User: What is the target, and what binder do we start from?

Reply: The target is an endonuclease, possibly just one domain of it. The binder is a 77-residue minibinder that meets it with two helices.

User: Here is the target sequence: MNSKSSTRKRALKAGYRSGLEEQTAKDLKKREVPFSYEERKIKWLDSKIRTYTPDFELPNGVIIETKGRFVAADRRKHLEIKKQFGDKYDIRFVFTNSKAKLYKGAKSSYADWCNKHGFLYADKTIPEEWLNE

And the starting binder: QSPEEEMEDLQILLRLAREILASLQAELAALEARLARAGGDDPRIKEMIRNTKREIREIKRLIREIERMMAEVARRQ

Predicted complex (target, then binder):
């Protein structure tokens, strides 16, 4: 069985930062959907100007962020970006497991968080309907 | 990413930063009025004023930075 470290090493050799990013890119290529990878830069305000680089941008403008862990800093960042740019950028999550809890001992999952805050999400792969929008 | 897209994002940021500045300036004015009504010697209100002035300086610096970025994008068009 591949460990997290092994999977990450293979992804890096293929030009991606995680196994989930590599898998997502392979899926898009297999489905013949062109995409850009890490080309979009979104400057946003967080006491200073910061830059967010989403993982993938689809031809229809949908932005895909793949997440294995979705920690508090990620959640705060995405809430603020949605507040500043939600009318312009359509950012959706692809999780390894959206049923994972927000933190050790939490009652709420990543899915619950997304539902509460109005983010679309999926597990493992990009839903067909997102590609066809 | 095109220069047009960069400019659009910077314009959104500039509008947001100017809104923050306006809100802080209104807060400062309200705090200064409270201090005057308290006779000018309430240390808690004075601290709030110092903090608000600091935030105003920081957002003004950020606005200048955004304006410099916009000027640079315009030169590349």
């Amino acid at each position: 069985m591949n460990s997290k470290s092994s999977t990450r090493k293979r992804a890096l050799k293929a030009g991606y930062r995680s196994g989930l990013e590599e898998q997502t890119a392979k899926d898009l290529k297999k489905r013949e959907v062109p995409f850009s990878y890490e080309e979009r830069k979104i400057k946003w305000l967080d006491s200073k100007i910061r830059t967010y680089t989403p993982d993938f941008e689809l031809p229809n403008g949908v932005i895909i962020e793949t997440k294995g862990r979705f920690v508090a800093a990620d959640r705060r960042k995405h809430l603020e970006i949605k507040k500043q740019f939600g009318d312009k950028y359509d950012i959706r999550f692809v999780f390894t497991n959206s049923k994972a809890k927000l933190y050790k001992g939490a009652k709420s999952s990543y899915a619950d968080w997304c539902n509460k805050h109005g983010f679309l999400y999926a597990d493992k792969t990009i839903p067909e309907e997102w590609l066809n929008e | 990413q095109s220069p047009e897209e960069e400019m659009e994002d910077l314009q959104i940021l500039l509008r947001l930063a100017r809104e923050i500045l306006a809100s802080l300036q209104a807060e400062l004015a309200a705090l200064e009025a409270r201090l005057a009504r308290a006779g000018g010697d309430d240390p808690r209100i004075k601290e709030m004023i110092r903090n608000t002035k600091r935030e105003i300086r920081e957002i003004k610096r950020l606005i200048r930075e955004i304006e410099r970025m916009m000027a640079e994008v315009a030169r590349r068009q």

What does the site look like?

Reply: The target offers strand residues such as K43, L45, I49 and Y89, helical Q84 and F85, and loops carrying R40, K41, K48 and K88. All structures and outcomes here come from computational prediction, with no experimental check. Each variant is compared with the working design, the best so far.

User: True or false: E to K at position 8, D to S at 9 and E to R at 65 together strengthen predicted binding.

Reply: False; it gets much weaker, and the binder cannot be placed reliably. In helix 1, E8 and D9 originally form salt bridges with the target's K88, while E65 in helix 2 touches its I49. Losing acids beside a lysine plausibly hurts, but no edit is isolated.

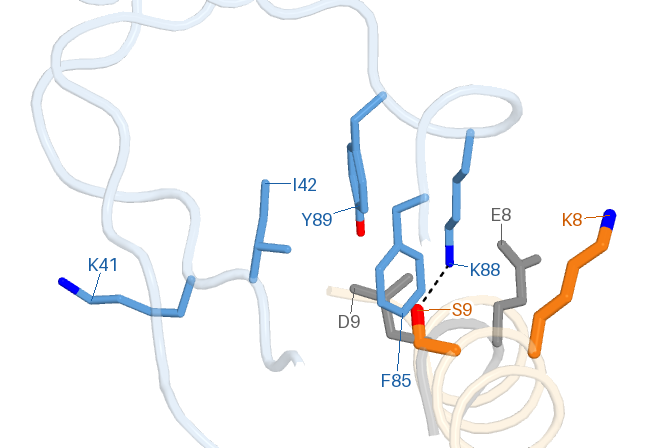
The edits at positions 8 and 9 near the target's F85, K88 and Y89, with old side chains gray, new ones orange and target residues blue. Here and below, any dashes link polar atoms that lie close in one sampled model; the text goes by what most predictions agree on, which may be fewer bonds.

User: Tag Q to N at position 1, L to I at 16 and E to L at 65: better, worse or tie?

Reply: Better, by prediction, and this becomes the working design. N1, in the opening loop, keeps the hydrogen bond to the target's K41 backbone. I16 in helix 1 still meets the target's L45 and Q84, and L65 its I49. These unchanged partners don't explain the gain.

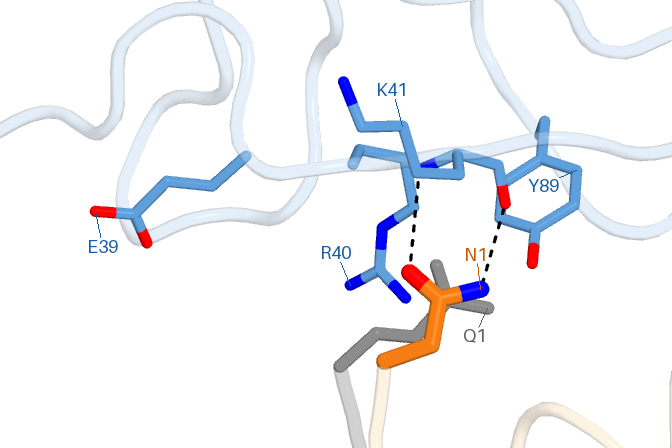
Q to N at position 1, beside the target's R40 and K41.

User: Say we engineer in L to D at position 62. Gain, loss or no real change?

Reply: A large predicted loss. L62 in helix 2 rests against the target's L45, K48 and I49, which aspartate only grazes, and the binder's I16 loses L45 too. A short, charged side chain probably suits this greasy patch poorly.

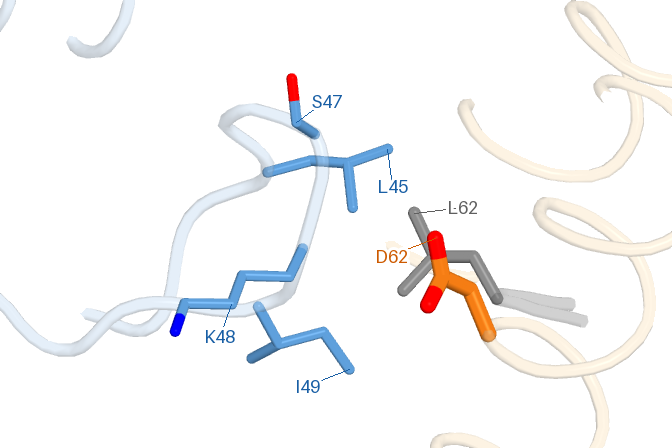
L to D at position 62, with the target's L45, K48 and I49.

User: Classify modelled binding after I to K at position 66: increased, decreased or unchanged.

Reply: Sharply decreased. I66 in helix 2 only brushes the target's L45 and I49, yet lysine leaves no dependable binding arrangement. A charge may be unwelcome so near these hydrophobic residues.

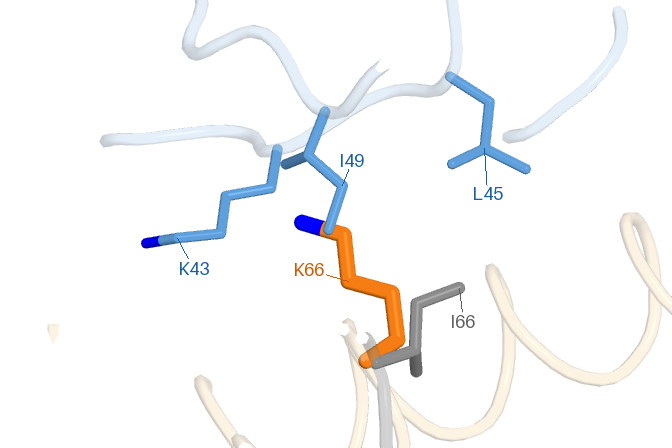
I to K at position 66, overlaid on the earlier pose near the target's L45 and I49.

User: Gain, loss or no change from N to L at position 1?

Reply: A predicted loss. The hydrogen bond to the target's K41 backbone disappears, and leucine merely skims its E39 and R40. Leucine's side chain cannot hydrogen-bond, which may be the reason.

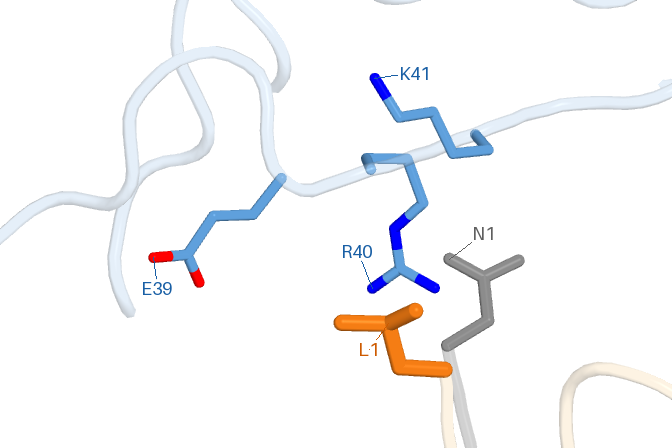
N to L at position 1, near the target's E39, R40 and K41.

User: True or false: A to V at position 17 with L to Y at 62 improves computed binding.

Reply: False; it falls steeply, with no trustworthy placement. A17 in helix 1 lies at the edge of the target's L45, which L62 also contacts. Both replacements are bulkier, so either could crowd that spot.

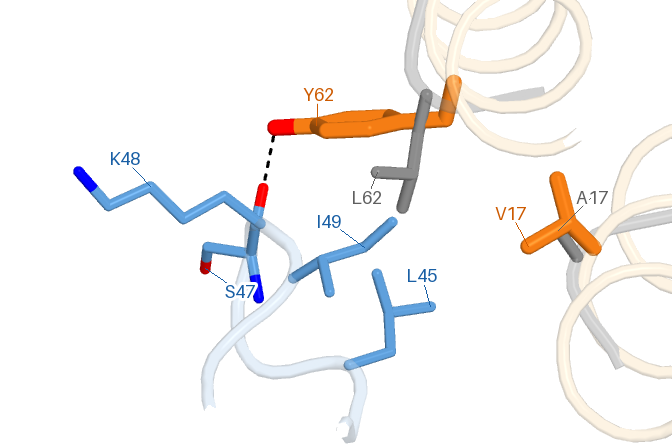
A to V at position 17 and L to Y at 62, around the target's L45, K48 and I49.

User: Better, worse or tie for E to R at position 8, L to E at 13 and I to V at 16?

Reply: Far worse in the prediction, which finds no convincing pose. Arginine puts a positive charge where E8 pairs with the target's K88. Glutamate puts a negative one where L13, in helix 1, nestles among the target's K43, W44, L45 and F85. Valine shortens position 16. Any could contribute.

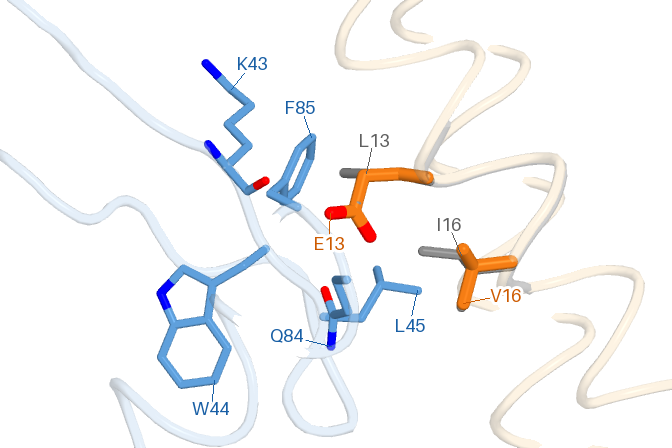
L to E at position 13 and I to V at 16, overlaid on the earlier pose by the target's W44, L45 and F85.

User: Suppose we make E to Y at position 5 and L to A at 62. Gain, loss or no real change?

Reply: A modelled loss. Position 5 in helix 1 trades its salt bridge with the target's R40 for contact with K43, and alanine hardly reaches the target's L45. The binder's E6 picks up salt bridges to R40 and K88, apparently too little compensation, while N1 loses its hydrogen bond.

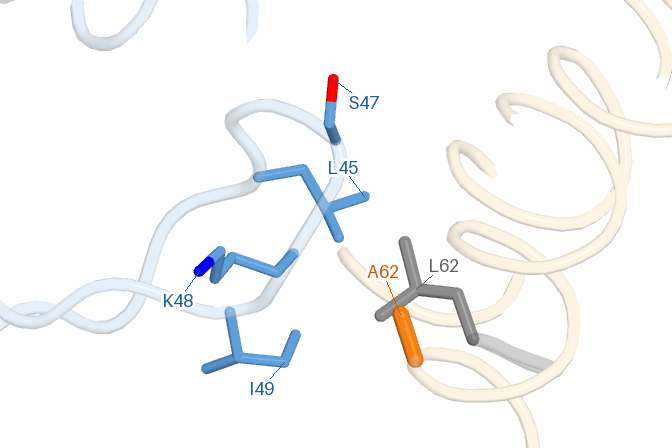
L to A at position 62, with the target's L45, K48 and I49.

User: Is predicted binding increased, decreased or unchanged by L to V at position 13 with L to F at 65?

Reply: Decreased. V13 keeps the target's L45 and F85 and adds I49, but loses K43 and W44. F65 still touches I49, while the binder's L62 lets go of it. Valine may be too short, though phenylalanine could share the blame.

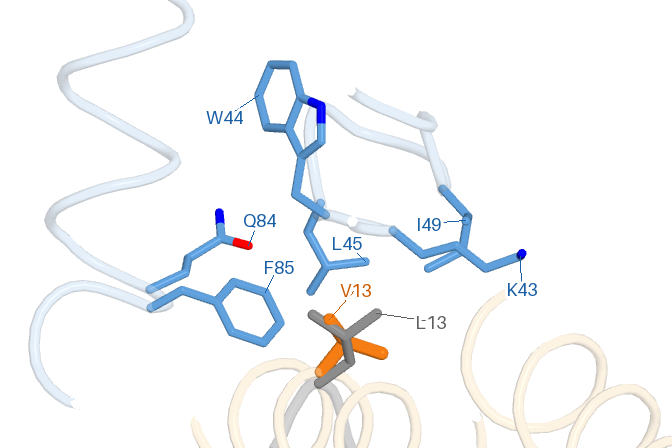
L to V at position 13, among the target's K43, W44, L45, I49 and F85.

User: Gain, loss or no change from E to A at position 5, E to Q at 8 and I to Q at 16?

Reply: A large computed loss, leaving the binder's placement uncertain. The edits remove the acids paired with the target's R40 and K88 and put a polar group beside its L45. Their effects can't be separated.

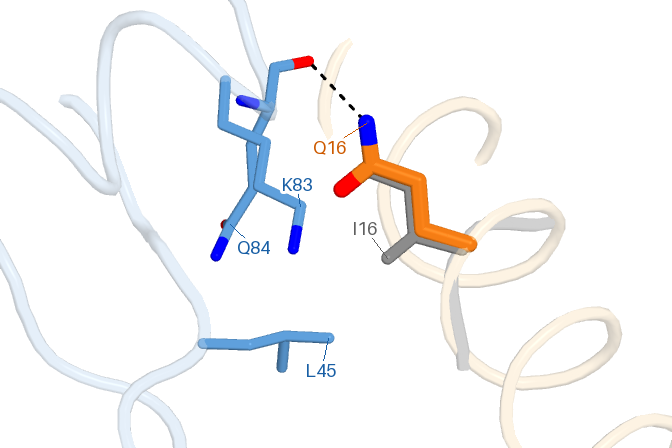
I to Q at position 16, near the target's L45 and Q84.

User: True or false: E to M at position 5, L to I at 13 and L to I at 62 strengthen predicted binding.

Reply: False; it weakens. M5 lies against the target's R40 and Y89 but forms no salt bridge. I13, like valine, loses the target's K43 and W44, and I62 makes only glancing contacts. Leucine's shape may matter at both positions, beyond its hydrophobicity.

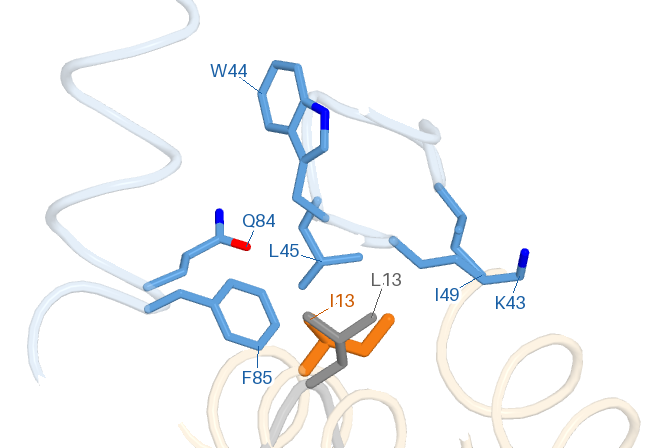
L to I at position 13, among the target's K43, W44, L45, I49 and F85.

User: Tag I to V at position 66: better, worse or tie?

Reply: A predicted tie, so I66 stays. Valine still brushes the target's I49, though no longer L45. Set beside lysine, this suggests that staying nonpolar matters more here than exact size.

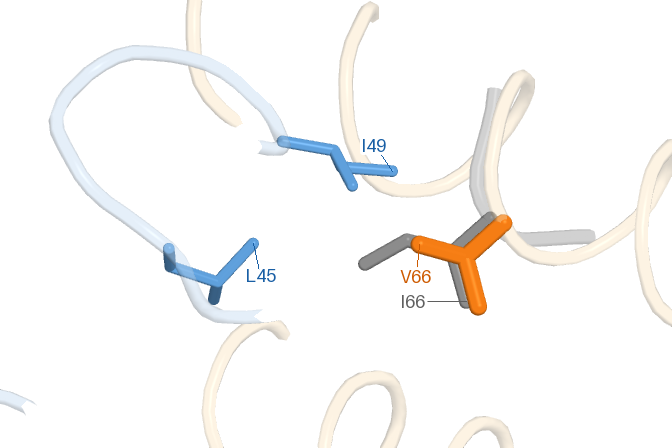
I to V at position 66, beside the target's L45 and I49.

User: Say we introduce I to R at position 20 and S to A at 23. Gain, loss or no real change?

Reply: A large predicted gain, and both edits enter the working design. Neither helix 1 position has a stable target contact beforehand. R20 now lies along the target's L45 and forms a salt bridge with its E80, while A23 remains uninvolved. The binder's I66 settles against I49 as L62 and M69 leave it, and L13 loses L45. Arginine's long stem and charged tip are the likely cause, though it isn't tested alone.

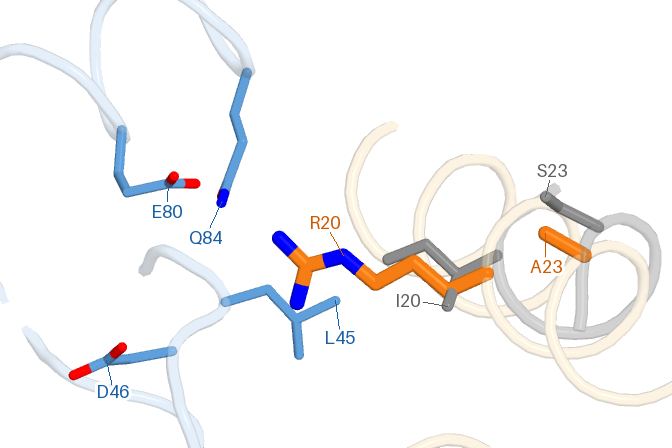
I to R at position 20 and S to A at 23, with the target's L45 and E80.

User: Classify D to F at position 9: is modelled binding increased, decreased or unchanged?

Reply: Greatly decreased. Phenylalanine contacts the target's F85, K88 and Y89, but gives up aspartate's salt bridge to K88 and hydrogen bond to Y89. The binder's N1 loses its hydrogen bond too. New contacts from L13 and R20 apparently cannot replace those polar links.

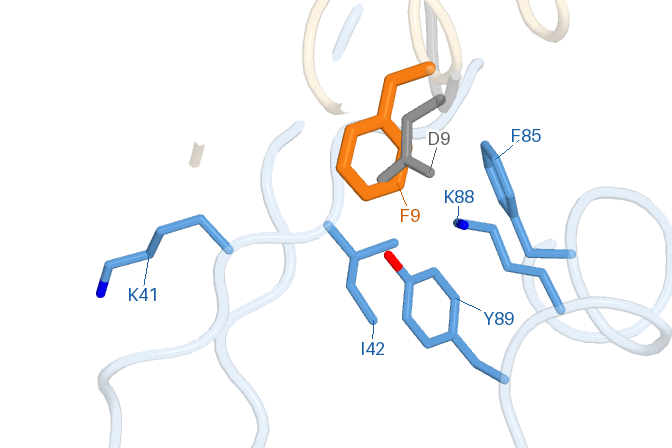
D to F at position 9, with the target's F85, K88 and Y89.

User: Gain, loss or no change from L to Q at position 65?

Reply: A predicted gain, which the working design keeps. Glutamine touches the target's I49 just as leucine does, so the contacts offer no explanation. A neutral polar tip may suit a partly exposed position.

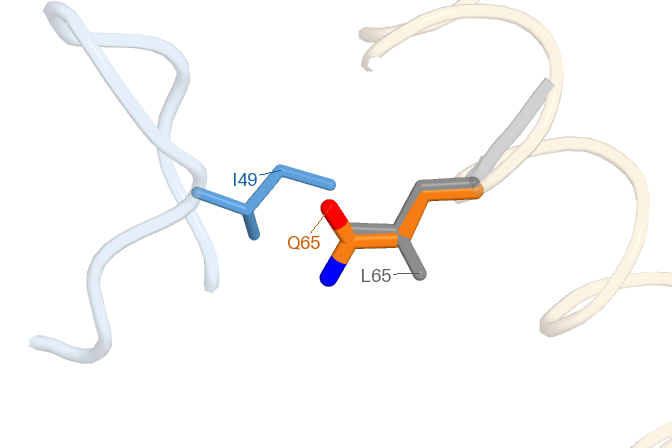
L to Q at position 65, beside the target's I49.

User: True or false: N to D at position 1 strengthens computed binding.

Reply: False; it gets weaker. Aspartate gains a salt bridge with the target's R40 but loses the hydrogen bond to its K41 backbone. As with leucine, that bond appears to be missed.

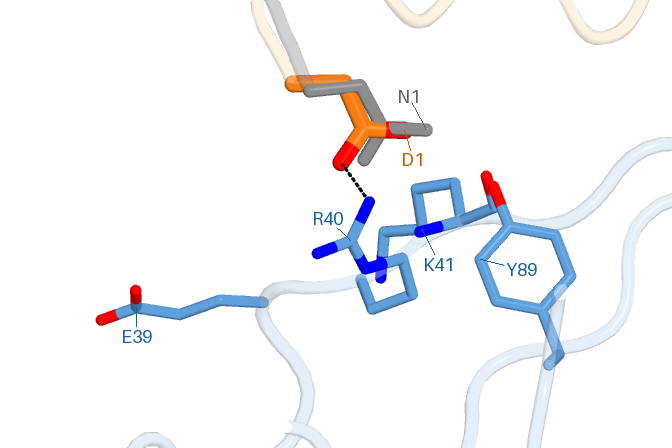
N to D at position 1, near the target's R40 and K41.

User: Which design is best overall?

Reply: The one carrying N1, I16, R20, A23 and Q65. It is predicted to bind far better than the start, with a confidently modelled interface.

Its sequence is: NSPEEEMEDLQILLRIARERLAALQAELAALEARLARAGGDDPRIKEMIRNTKREIREIKRLIRQIERMMAEVARRQ

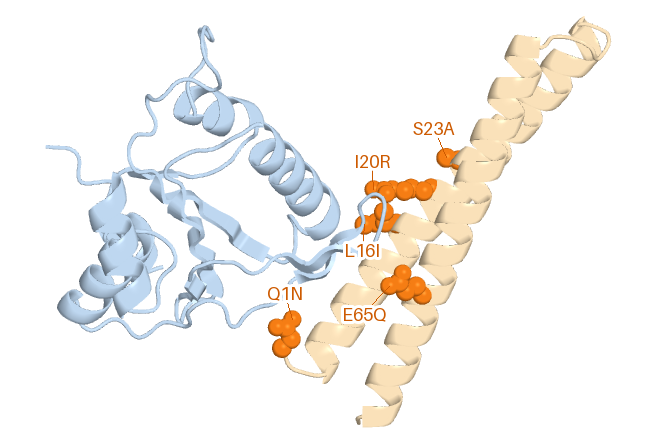
The final complex, with the target pale blue, the binder pale orange and side chains that differ from the start as orange spheres.

User: What does this target want from a binder?

Reply: The predictions favor a hydrophobic center with polar links around it. The binder's I12 and L13 cover the target's F85, I16 and L62 meet L45, and Q65, I66 and M69 surround I49. Leucine looks preferable at 13 and 62, isoleucine or valine at 66, and glutamine at 65.

Around that center, they favor an amide at position 1 for the target's K41 backbone, acids at 5, 8 and 9 for its R40 and K88, and arginine at 20 for its E80. The evidence for 5, 8, 13 and 20 comes only from combined edits. They most clearly disfavor aspartate at 62, lysine at 66, and giving up the polar bonds at 1 and 9.